Designing an antibody Fv against a Hymenobacter sorting domain protein

The target is a secretion system C-terminal sorting domain-containing protein from Hymenobacter, and the sequence used may be just one domain of it. The site is a patch of strands and adjoining loops that mixes hydrophobic and charged side chains.

Target sequence: MVYPNPSSGVVHISVTGFEGRKTEMRVLNVIGTVVYRETITELDNRFTRTLDLSRFASGLYYVKIDADNNSVMRKLVIR

Starting Fv, heavy and light variable domains: VH: EVQLVESGGGLVQPGGSLKLSCAASGFTLSDYNVHWVRQASGKGLEWVGRIFVKADNYATAYAASMRGRLTISRDDSKNTAFLQMNSLKSDDTAMYYCVIMLTVDTMQWGQGTLVTVSS VL: DIVMTQSPLSLSVTPGEPASISCRSSQSLLEADGLTQLEWYLQKPGQSPQPLIYLLSNRFSGVPDRFSGSGSGTDFTLKIIRVEAEDAGTYYCMQYSKDSSTFGQGTRLEIK

Predicted complex (target, then binder):
Amino acid sequence: MVYPNPSSGVVHISVTGFEGRKTEMRVLNVIGTVVYRETITELDNRFTRTLDLSRFASGLYYVKIDADNNSVMRKLVIR
Amino acid sequence: EVQLVESGGGLVQPGGSLKLSCAASGFTLSDYNVHWVRQASGKGLEWVGRIFVKADNYATAYAASMRGRLTISRDDSKNTAFLQMNSLKSDDTAMYYCVIMLTVDTMQWGQGTLVTVSS
Amino acid sequence: DIVMTQSPLSLSVTPGEPASISCRSSQSLLEADGLTQLEWYLQKPGQSPQPLIYLLSNRFSGVPDRFSGSGSGTDFTLKIIRVEAEDAGTYYCMQYSKDSSTFGQGTRLEIK
């Protein structure tokens, strides 16, 4: 879950279901450039991050979550 | 390799003008907002202004102390941003840096260009 | 513009000891959404500034976890758990927004 969406720059990314699994989160712009990367090793079944994209271009971004063989992607719009 | 290189600094008399350049290499500058920061010798850092990307209409903002004397612009086809300074005063003597956010948690600074305003 | 005031302006710390640097803003930096856009920087002698902390408490990439940021409202603190020789330099706080940014006057950290 990514909110607010659309956002004016600061976004909250909330992810569940990753208990004990090594998880990688990436935020990419529309041309595939990684503007944020984090490896998550926390044991909680819920993970939340707050990112400041206010000093980046407005437009379309992607939040990609990878854990083992699973991958999830969500669109994020920064106005 | 990602780099920002400032140029165009030098000695100028009070009341004069100078145009600084910030040339980017190793990445496409048109995707990034560009900030200017300065530092007088032995003094603290001072934010000067910034310019947004094309998608945000190249909107500019300036520090109150500099407003009216500066114009920040960019030429994305040349991968370069500019800082035009007019009506220069002795207290504008400083090292001038351009700065971008490469990622949420990394920055790129140039090495700076020195502007000396002296009579 | 928002004025950022740092204290102390200078401090000297023995290697391995903690250090704490304060920053105060002339008005609240707390946004309606509960967020605070405050940054910390280190400038080592003869170098360009390097970022340490963004959004009050998040470390920039490559910043050691001995650095931490905290605070609320108008009062902010940068802490170094165990100071190392490479930490010497001048530390700045900065508030940032879409329309302007303002640095504090700096705090010089010397290592004994």
């Amino acid at each position: 879950m990514v909110y607010p969406n659309p956002s004016s720059g600061v976004v909250h990314i909330s992810v569940t279901g990753f208990e004990g699994r090594k998880t990688e989160m990436r935020v990419l712009n529309v041309i595939g450039t990684v503007v944020y990367r984090e490896t998550i090793t926390e044991l909680d079944n819920r993970f939340t991050r707050t990112l400041d994209l206010s000093r980046f271009a407005s437009g379309l971004y992607y939040v990609k979550i990878d854990a083992d063989n699973n991958s999830v992607m969500r669109k994020l719009v920064i106005r | 390799e990602v780099q920002l290189v400032e140029s165009g600094g030098g000695l100028v008399q009070p009341g004069g003008s100078l145009k600084l350049s910030c040339a980017a290499s190793g990445f496409t500058l048109s995707d990034y907002n560009v900030h200017w920061v300065r530092q007088a010798s032995g003094k603290g850092l001072e934010w000067v202004g910034r310019i947004f990307v094309k998608a945000d209409n190249y909107a500019t903002a300036y520090a109150a102390s500099m407003r009216g004397r500066l114009t920040i612009s960019r030429d994305d086809s040349k991968n370069t941003a500019f800082l035009q300074m007019n009506s220069l005063k002795s207290d504008d003597t400083a090292m001038y840096y351009c700065v971008i956010m490469l990622t949420v948690d990394t920055m790129q600074w140039g090495q700076g260009t020195l502007v000396t305003v002296s009579s | 513009d928002i004025v950022m005031t740092q204290s102390p302006l200078s401090l000297s710390v023995t290697p391995g000891e903690p250090a704490s640097i304060s920053c105060r803003s002339s008005q609240s930096l707390l946004e309606a959404d509960g967020l605070t856009q405050l940054e910390w920087y280190l400038q080592k002698p003869g170098q360009s500034p390097q970022p340490l902390i963004y959004l009050l408490s998040n470390r920039f990439s490559g910043v050691p976890d001995r650095f931490s940021g905290s605070g609320s409202g108008t009062d902010f603190t940068l802490k170094i758990i165990r100071v190392e020789a490479e930490d010497a330099g001048t530390y700045y706080c900065m508030q940032y927004s879409k329309d302007s940014s303002t640095f504090g006057q700096g705090t010089r950290l010397e290592i004994k």

Numbering runs sequentially along each chain and follows no antibody scheme. The site includes target Val35 and Tyr36, the stretch from Thr50 to Ser58, and Val10. All structures here are computed, and every effect on binding is a judgment from a model's assessment of the interface, with nothing measured.

Trial 1 makes heavy-chain D56A in CDR-H2, where the aspartate hydrogen-bonds to the backbone and side chain of target Ser58. The result is a predicted loss. The variant cannot be placed on the target with confidence, probably because alanine has no side-chain acceptor to offer the serine.

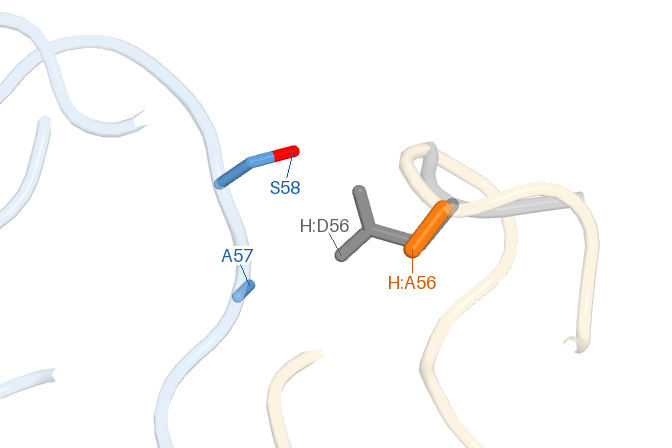
Heavy-chain D56A laid onto the earlier design's pose near target Ala57 and Ser58, with the old side chain gray, the new one orange and target residues blue. Only one of the repeated predictions is pictured each time, with dashes for its possible hydrogen bonds; the description keeps to bonds found in a majority of the models.

Trial 2 tests light-chain Y54F, at a framework tyrosine with no consistent target contact. This too is a predicted loss, with no reliable pose. Only a hydroxyl is removed, and the contacts do not explain why it should matter.

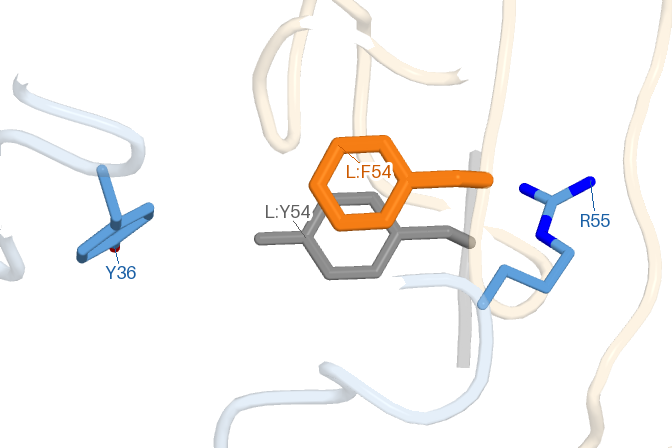
Light-chain Y54F with target Tyr36 and Arg55.

In trial 3, heavy-chain T103L replaces a CDR-H3 threonine that rests against target Val35. It brings a predicted gain and becomes the best design so far. Leucine keeps the contact, and its larger, wholly nonpolar side chain probably suits the valine better.

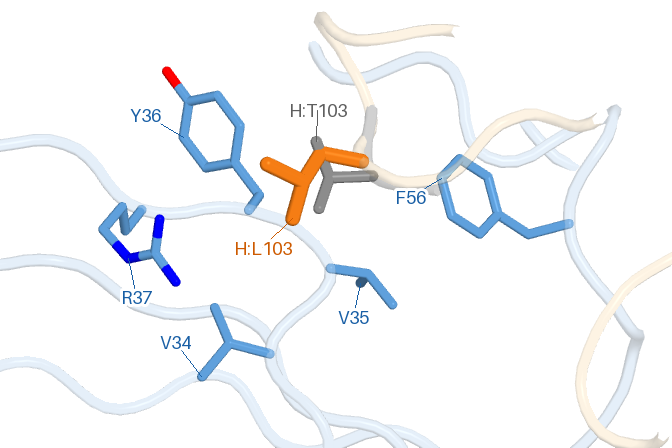
Heavy-chain T103L with target Val34, Val35 and Tyr36.

Trial 4 combines heavy-chain Y32F and H35Y in CDR-H1 with F52R in CDR-H2. Tyr32 grazes target Thr33, His35 grazes target Arg55, and Phe52 has no regular partner. Together they give a predicted gain and are carried forward. Phe32 still only brushes Thr33, while Tyr35 lies against Arg55 and hydrogen-bonds to its backbone. Arg52 bonds to the backbone of target Phe56, as heavy-chain Asn33 gives up its own bond there. Polar side chains long enough to reach the loop's backbone may help, but no single mutation can be credited.

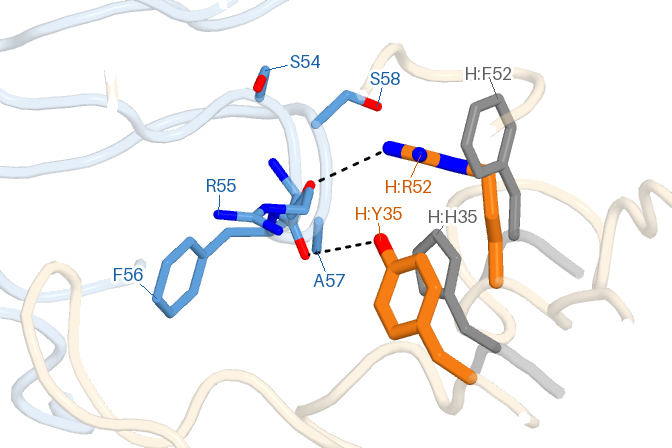
Heavy-chain F52R and H35Y with target Arg55, Phe56 and Ala57.

Trial 5 joins heavy-chain D56G to light-chain L55D and Y96I. Asp56 bonds to target Ser58, and Leu55 in CDR-L2 touches target Val10 and Asp52. Tyr96 in CDR-L3 hydrogen-bonds to Asp52 and lies against both it and target Arg55. A large predicted loss follows, and the pose becomes uncertain. The set removes hydrogen-bonding groups and may put an acid beside Asp52, but these effects cannot be separated.

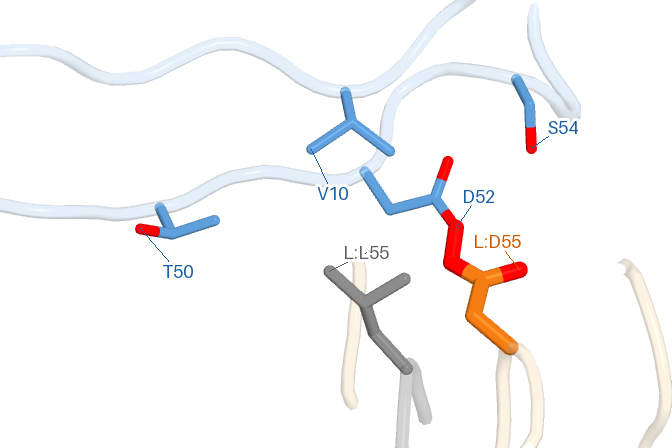
Light-chain L55D with target Val10, Thr50 and Asp52.

Trial 6 makes heavy-chain Y35N with light-chain Y54F and Y96L. Tyr35 holds target Arg55, Tyr54 now sits against target Asp52, and Tyr96 contacts both. The predicted loss is large, with no dependable model of the complex. Stripping tyrosines from around this charged pair plausibly costs both surface contact and hydrogen bonds, though each one's share is unknown.

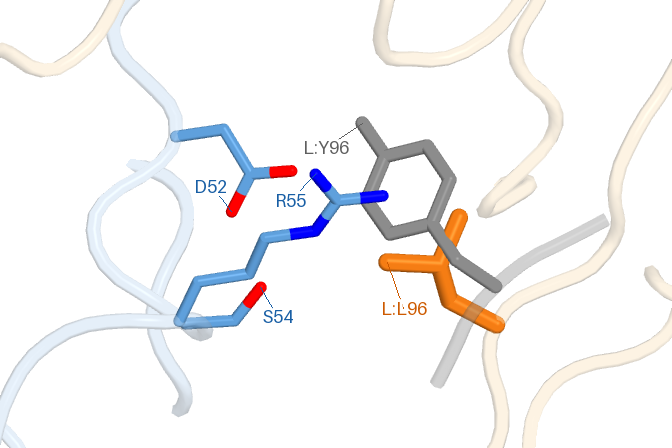
Light-chain Y96L with target Asp52, Ser54 and Arg55.

Trial 7 is light-chain Q37L in CDR-L1, where glutamine hydrogen-bonds to target Asp52 and Ser54. The change produces a large predicted loss. Leucine merely skims target Val10, and heavy-chain Asn33 regaining its bond to the Phe56 backbone does not compensate. The amide seems to be what counts, since a hydrocarbon of similar size cannot satisfy these polar groups.

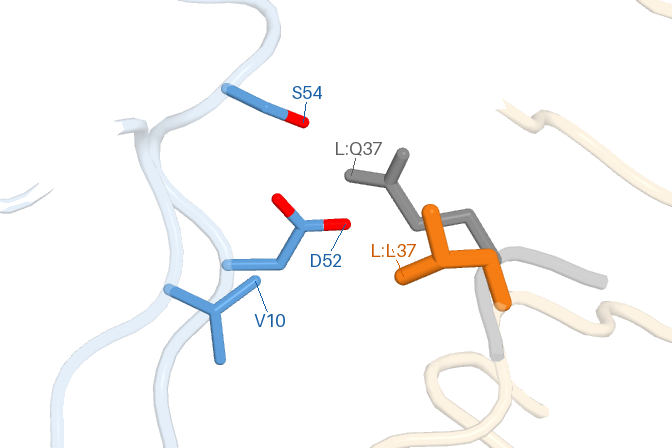
Light-chain Q37L with target Val10, Asp52 and Ser54.

Trial 8 brings together heavy-chain D56T and L103S and light-chain L35I. Asp56 bonds to target Ser58, Leu103 by now covers target Val34 as well as Val35, and Leu35 in CDR-L1 meets target Val10. The outcome is a large predicted loss, without a trustworthy pose. Losing the carboxylate and shrinking the leucine at 103 are both plausible causes, and the isoleucine cannot be judged separately.

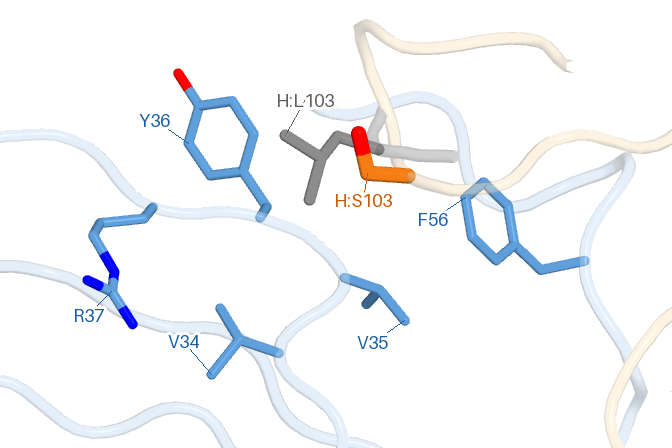
Heavy-chain L103S with target Val34, Val35 and Tyr36.

In trial 9, light-chain Y96R replaces the tyrosine that spans target Asp52 and Arg55. It registers a large predicted loss. Arginine forms a salt bridge with Asp52 and a hydrogen bond with Ser54, but presses its positive charge against Arg55. Light-chain Glu39 ends up near the like-charged Asp52, heavy-chain Tyr35 loses its bond to the Arg55 backbone, and light-chain Gln37 loses its bond to Ser54. Repulsion and disturbed neighbors probably outweigh the new pairing.

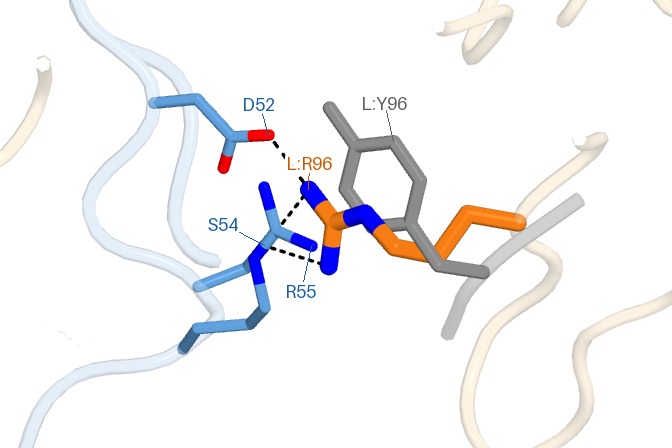
Light-chain Y96R with target Asp52, Ser54 and Arg55.

Trial 10 tries light-chain Y54R, at the framework tyrosine lying against target Asp52. Predicted binding is about unchanged, and the mutation is not kept. Arginine only brushes target Tyr36 and Thr50. Light-chain Leu35 and Leu55 reach Thr50, and heavy-chain Arg52 bonds to the Ser54 backbone. Meanwhile, heavy-chain Tyr35 loses its backbone bond, heavy-chain Val104 leaves target Leu53, and light-chain Leu55 leaves Val10. These shifts may roughly cancel.

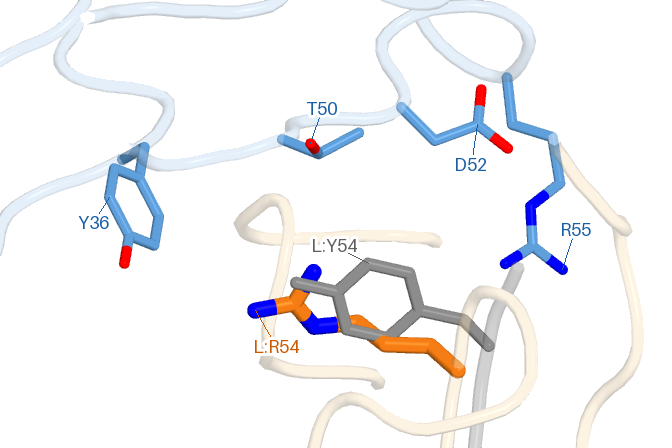
Light-chain Y54R with target Tyr36, Thr50 and Asp52.

Trial 11 makes light-chain L55Q, where leucine touches target Val10 and Asp52. This comes out as a predicted loss. Glutamine hydrogen-bonds to the backbone of Thr50 and Asp52, and light-chain Leu35 also meets Asp52. However, the Val10 contact goes, heavy-chain Val104 parts from target Leu51 and Leu53, and heavy-chain Asp105 parts from Tyr36. The new bonds seem to come at the expense of CDR-H3's fit.

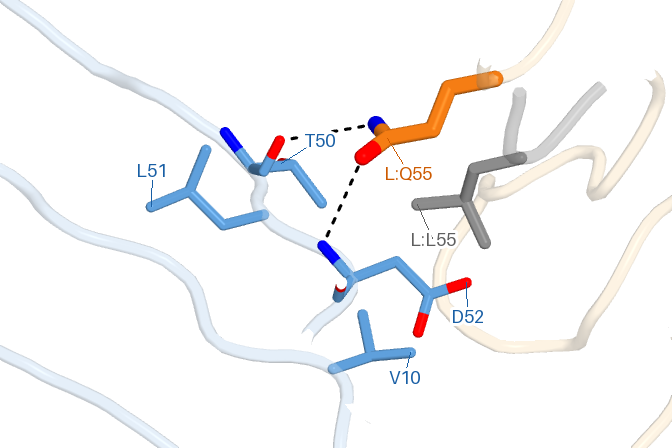
Light-chain L55Q with target Val10, Thr50, Leu51 and Asp52.

Trial 12 is light-chain F60K in CDR-L2, where phenylalanine makes only glancing contact with target Arg55. A predicted loss results. Lysine puts a positive charge near that arginine, which is the likely cost. Heavy-chain Arg52 gains a bond to Ser58, but heavy-chain Val104 and Asp105 lose touch with target Leu51 and Tyr36, respectively.

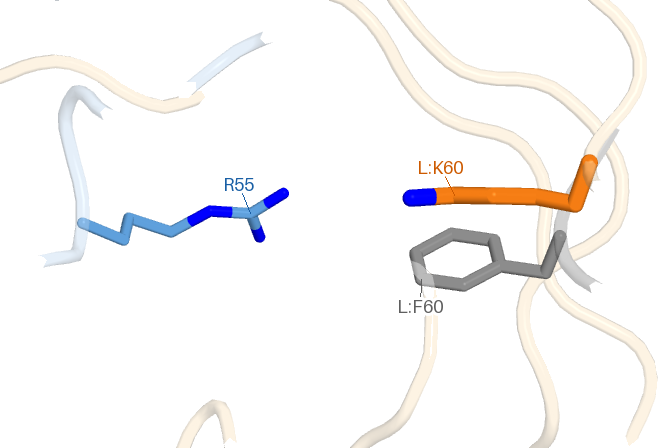
Light-chain F60K with target Arg55.

Trial 13 puts light-chain Y96E at the tyrosine between target Asp52 and Arg55. The model gives it a large predicted loss. Glutamate forms a salt bridge with Arg55 but sits close to Asp52, mirroring trial 9, and the same bonds from heavy-chain Tyr35 and light-chain Gln37 disappear. Either charge apparently repels one member of the pair, whereas neutral tyrosine can contact both.

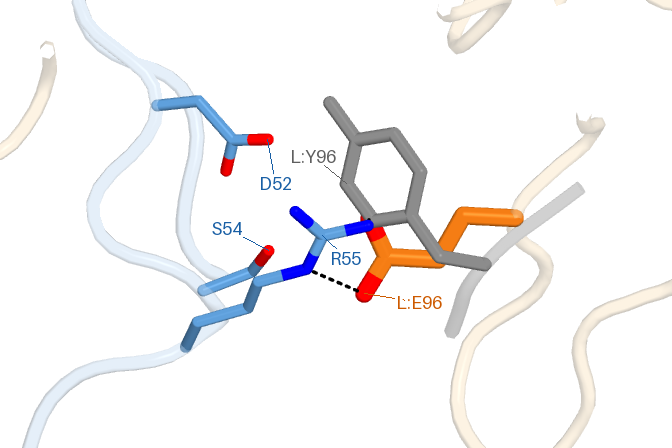
Light-chain Y96E with target Asp52, Ser54 and Arg55.

In trial 14, heavy-chain L103D replaces the leucine covering target Val34 and Val35. There is a large predicted loss, and no pose can be trusted. A carboxylate would have to shed water against valines that offer nothing in return, which fits the nonpolar preference suggested by trial 3.

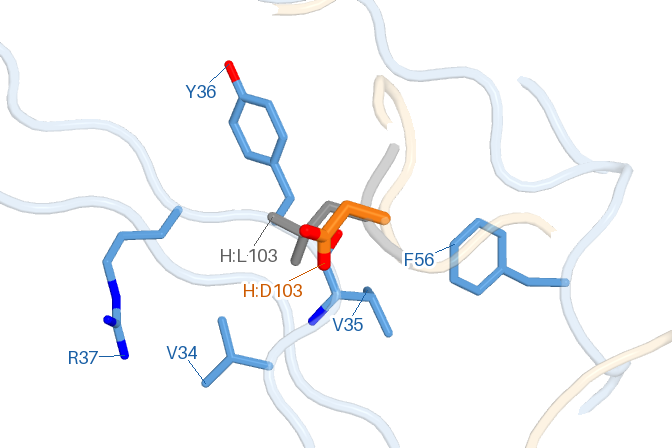
Heavy-chain L103D with target Val34, Val35 and Tyr36.

Trial 15 combines heavy-chain Y35H and L102G with light-chain K98Y. Tyr35 contacts target Arg55 and bonds to its backbone. Leu102 in CDR-H3 lightly touches target Val34, Val35 and Phe56, and Lys98 in CDR-L3 skims target Ser8 and Arg79. The combination is a large predicted loss, with the placement left unresolved. Glycine may loosen CDR-H3, but this trial cannot isolate a cause.

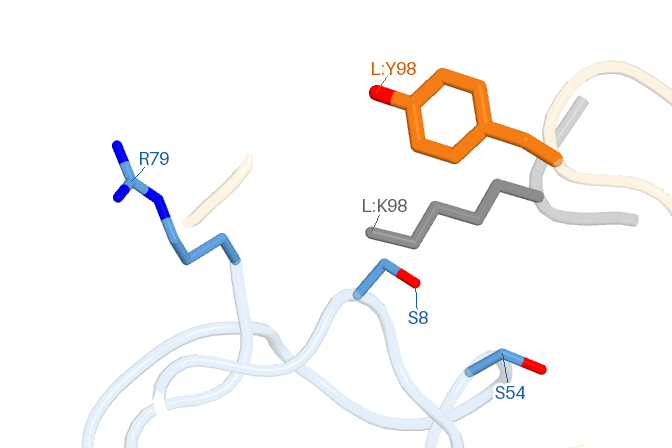
Light-chain K98Y laid onto the earlier design's pose, with target Ser8, Ser54 and Arg79.

Trial 16 makes light-chain L35S, at the CDR-L1 leucine that meets target Val10. It yields a predicted gain and becomes the best design so far. Serine still touches Val10, and light-chain Leu55 now also reaches target Thr50. A smaller side chain may let the light chain settle closer, though the contacts explain this only in part.

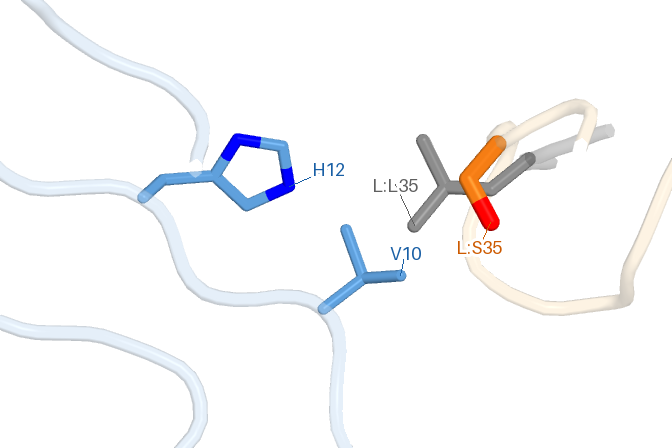
Light-chain L35S with target Val10 and His12.

Trial 17 tests heavy-chain D56G alone, replacing the aspartate bonded to target Ser58. The predicted loss is large. Glycine makes no lasting target contact, and heavy-chain Arg52 loses its bond to the Phe56 backbone. Together with trial 1, this suggests that the aspartate anchors CDR-H2 to this end of the target loop.

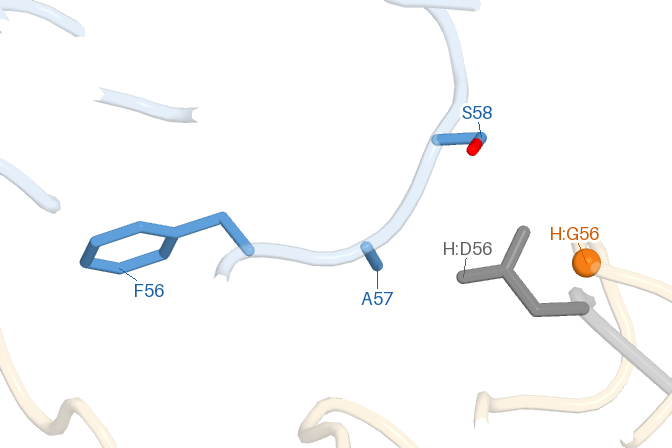
Heavy-chain D56G with target Phe56, Ala57 and Ser58.

Trial 18 makes heavy-chain Y35H alone, at a tyrosine that now lies against target Arg55 without the backbone bond. There is no clear predicted change, so tyrosine stays. Histidine only grazes Arg55, suggesting that the closer contact adds little in this design. It also hints that the other mutations mattered more in trials 4 and 15, although the background differs.

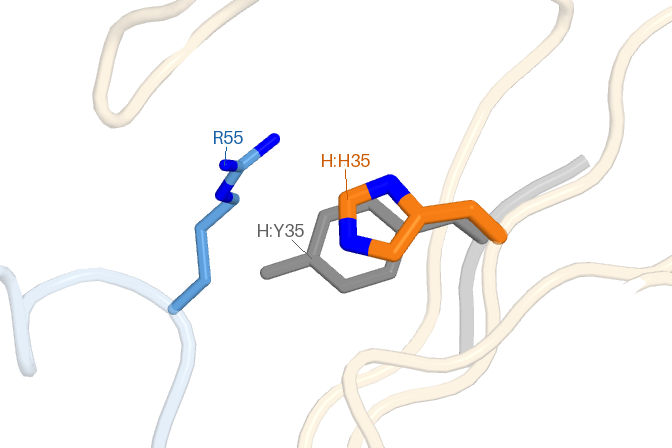
Heavy-chain Y35H with target Arg55.

The best design overall comes from trial 16 and carries heavy-chain Y32F, H35Y, F52R and T103L with light-chain L35S. It shows a large predicted gain over the start, and its modelled interface is moderately confident.

Final design: VH: EVQLVESGGGLVQPGGSLKLSCAASGFTLSDFNVYWVRQASGKGLEWVGRIRVKADNYATAYAASMRGRLTISRDDSKNTAFLQMNSLKSDDTAMYYCVIMLLVDTMQWGQGTLVTVSS VL: DIVMTQSPLSLSVTPGEPASISCRSSQSLLEADGSTQLEWYLQKPGQSPQPLIYLLSNRFSGVPDRFSGSGSGTDFTLKIIRVEAEDAGTYYCMQYSKDSSTFGQGTRLEIK

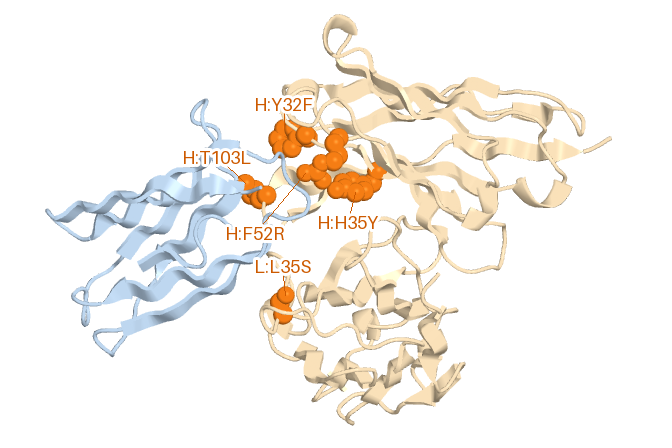
The whole final complex, with the target pale blue, the binder pale orange and the side chains that differ from the start as orange spheres.

The predictions favor neutral hydrogen-bonding side chains facing target Asp52: light-chain Gln37, which also reaches Ser54, and light-chain Tyr96, which also lies against Arg55. They favor aspartate at heavy-chain 56 for target Ser58 and leucine at heavy-chain 103 for target Val35. On the light chain, leucine is preferred to glutamine at 55, and the small serine to leucine at 35.

Other contacts persist without being tested alone. Heavy-chain Val104 pairs its backbone with target Val35 and nestles against Tyr36, Leu51 and Phe56. Target Arg55 is met by heavy-chain Asn33 and Met101 and a salt bridge from light-chain Glu39, and heavy-chain Arg52 bonds to the Phe56 backbone.

The predictions argue against either charge at light-chain 96, lysine at light-chain 60, leucine at light-chain 37, aspartate at heavy-chain 103, and cutting heavy-chain Asp56 back to alanine or glycine. A new salt bridge or hydrogen bond is not expected to help here if it brings like charges together or pulls CDR-H3 off its hydrophobic contacts.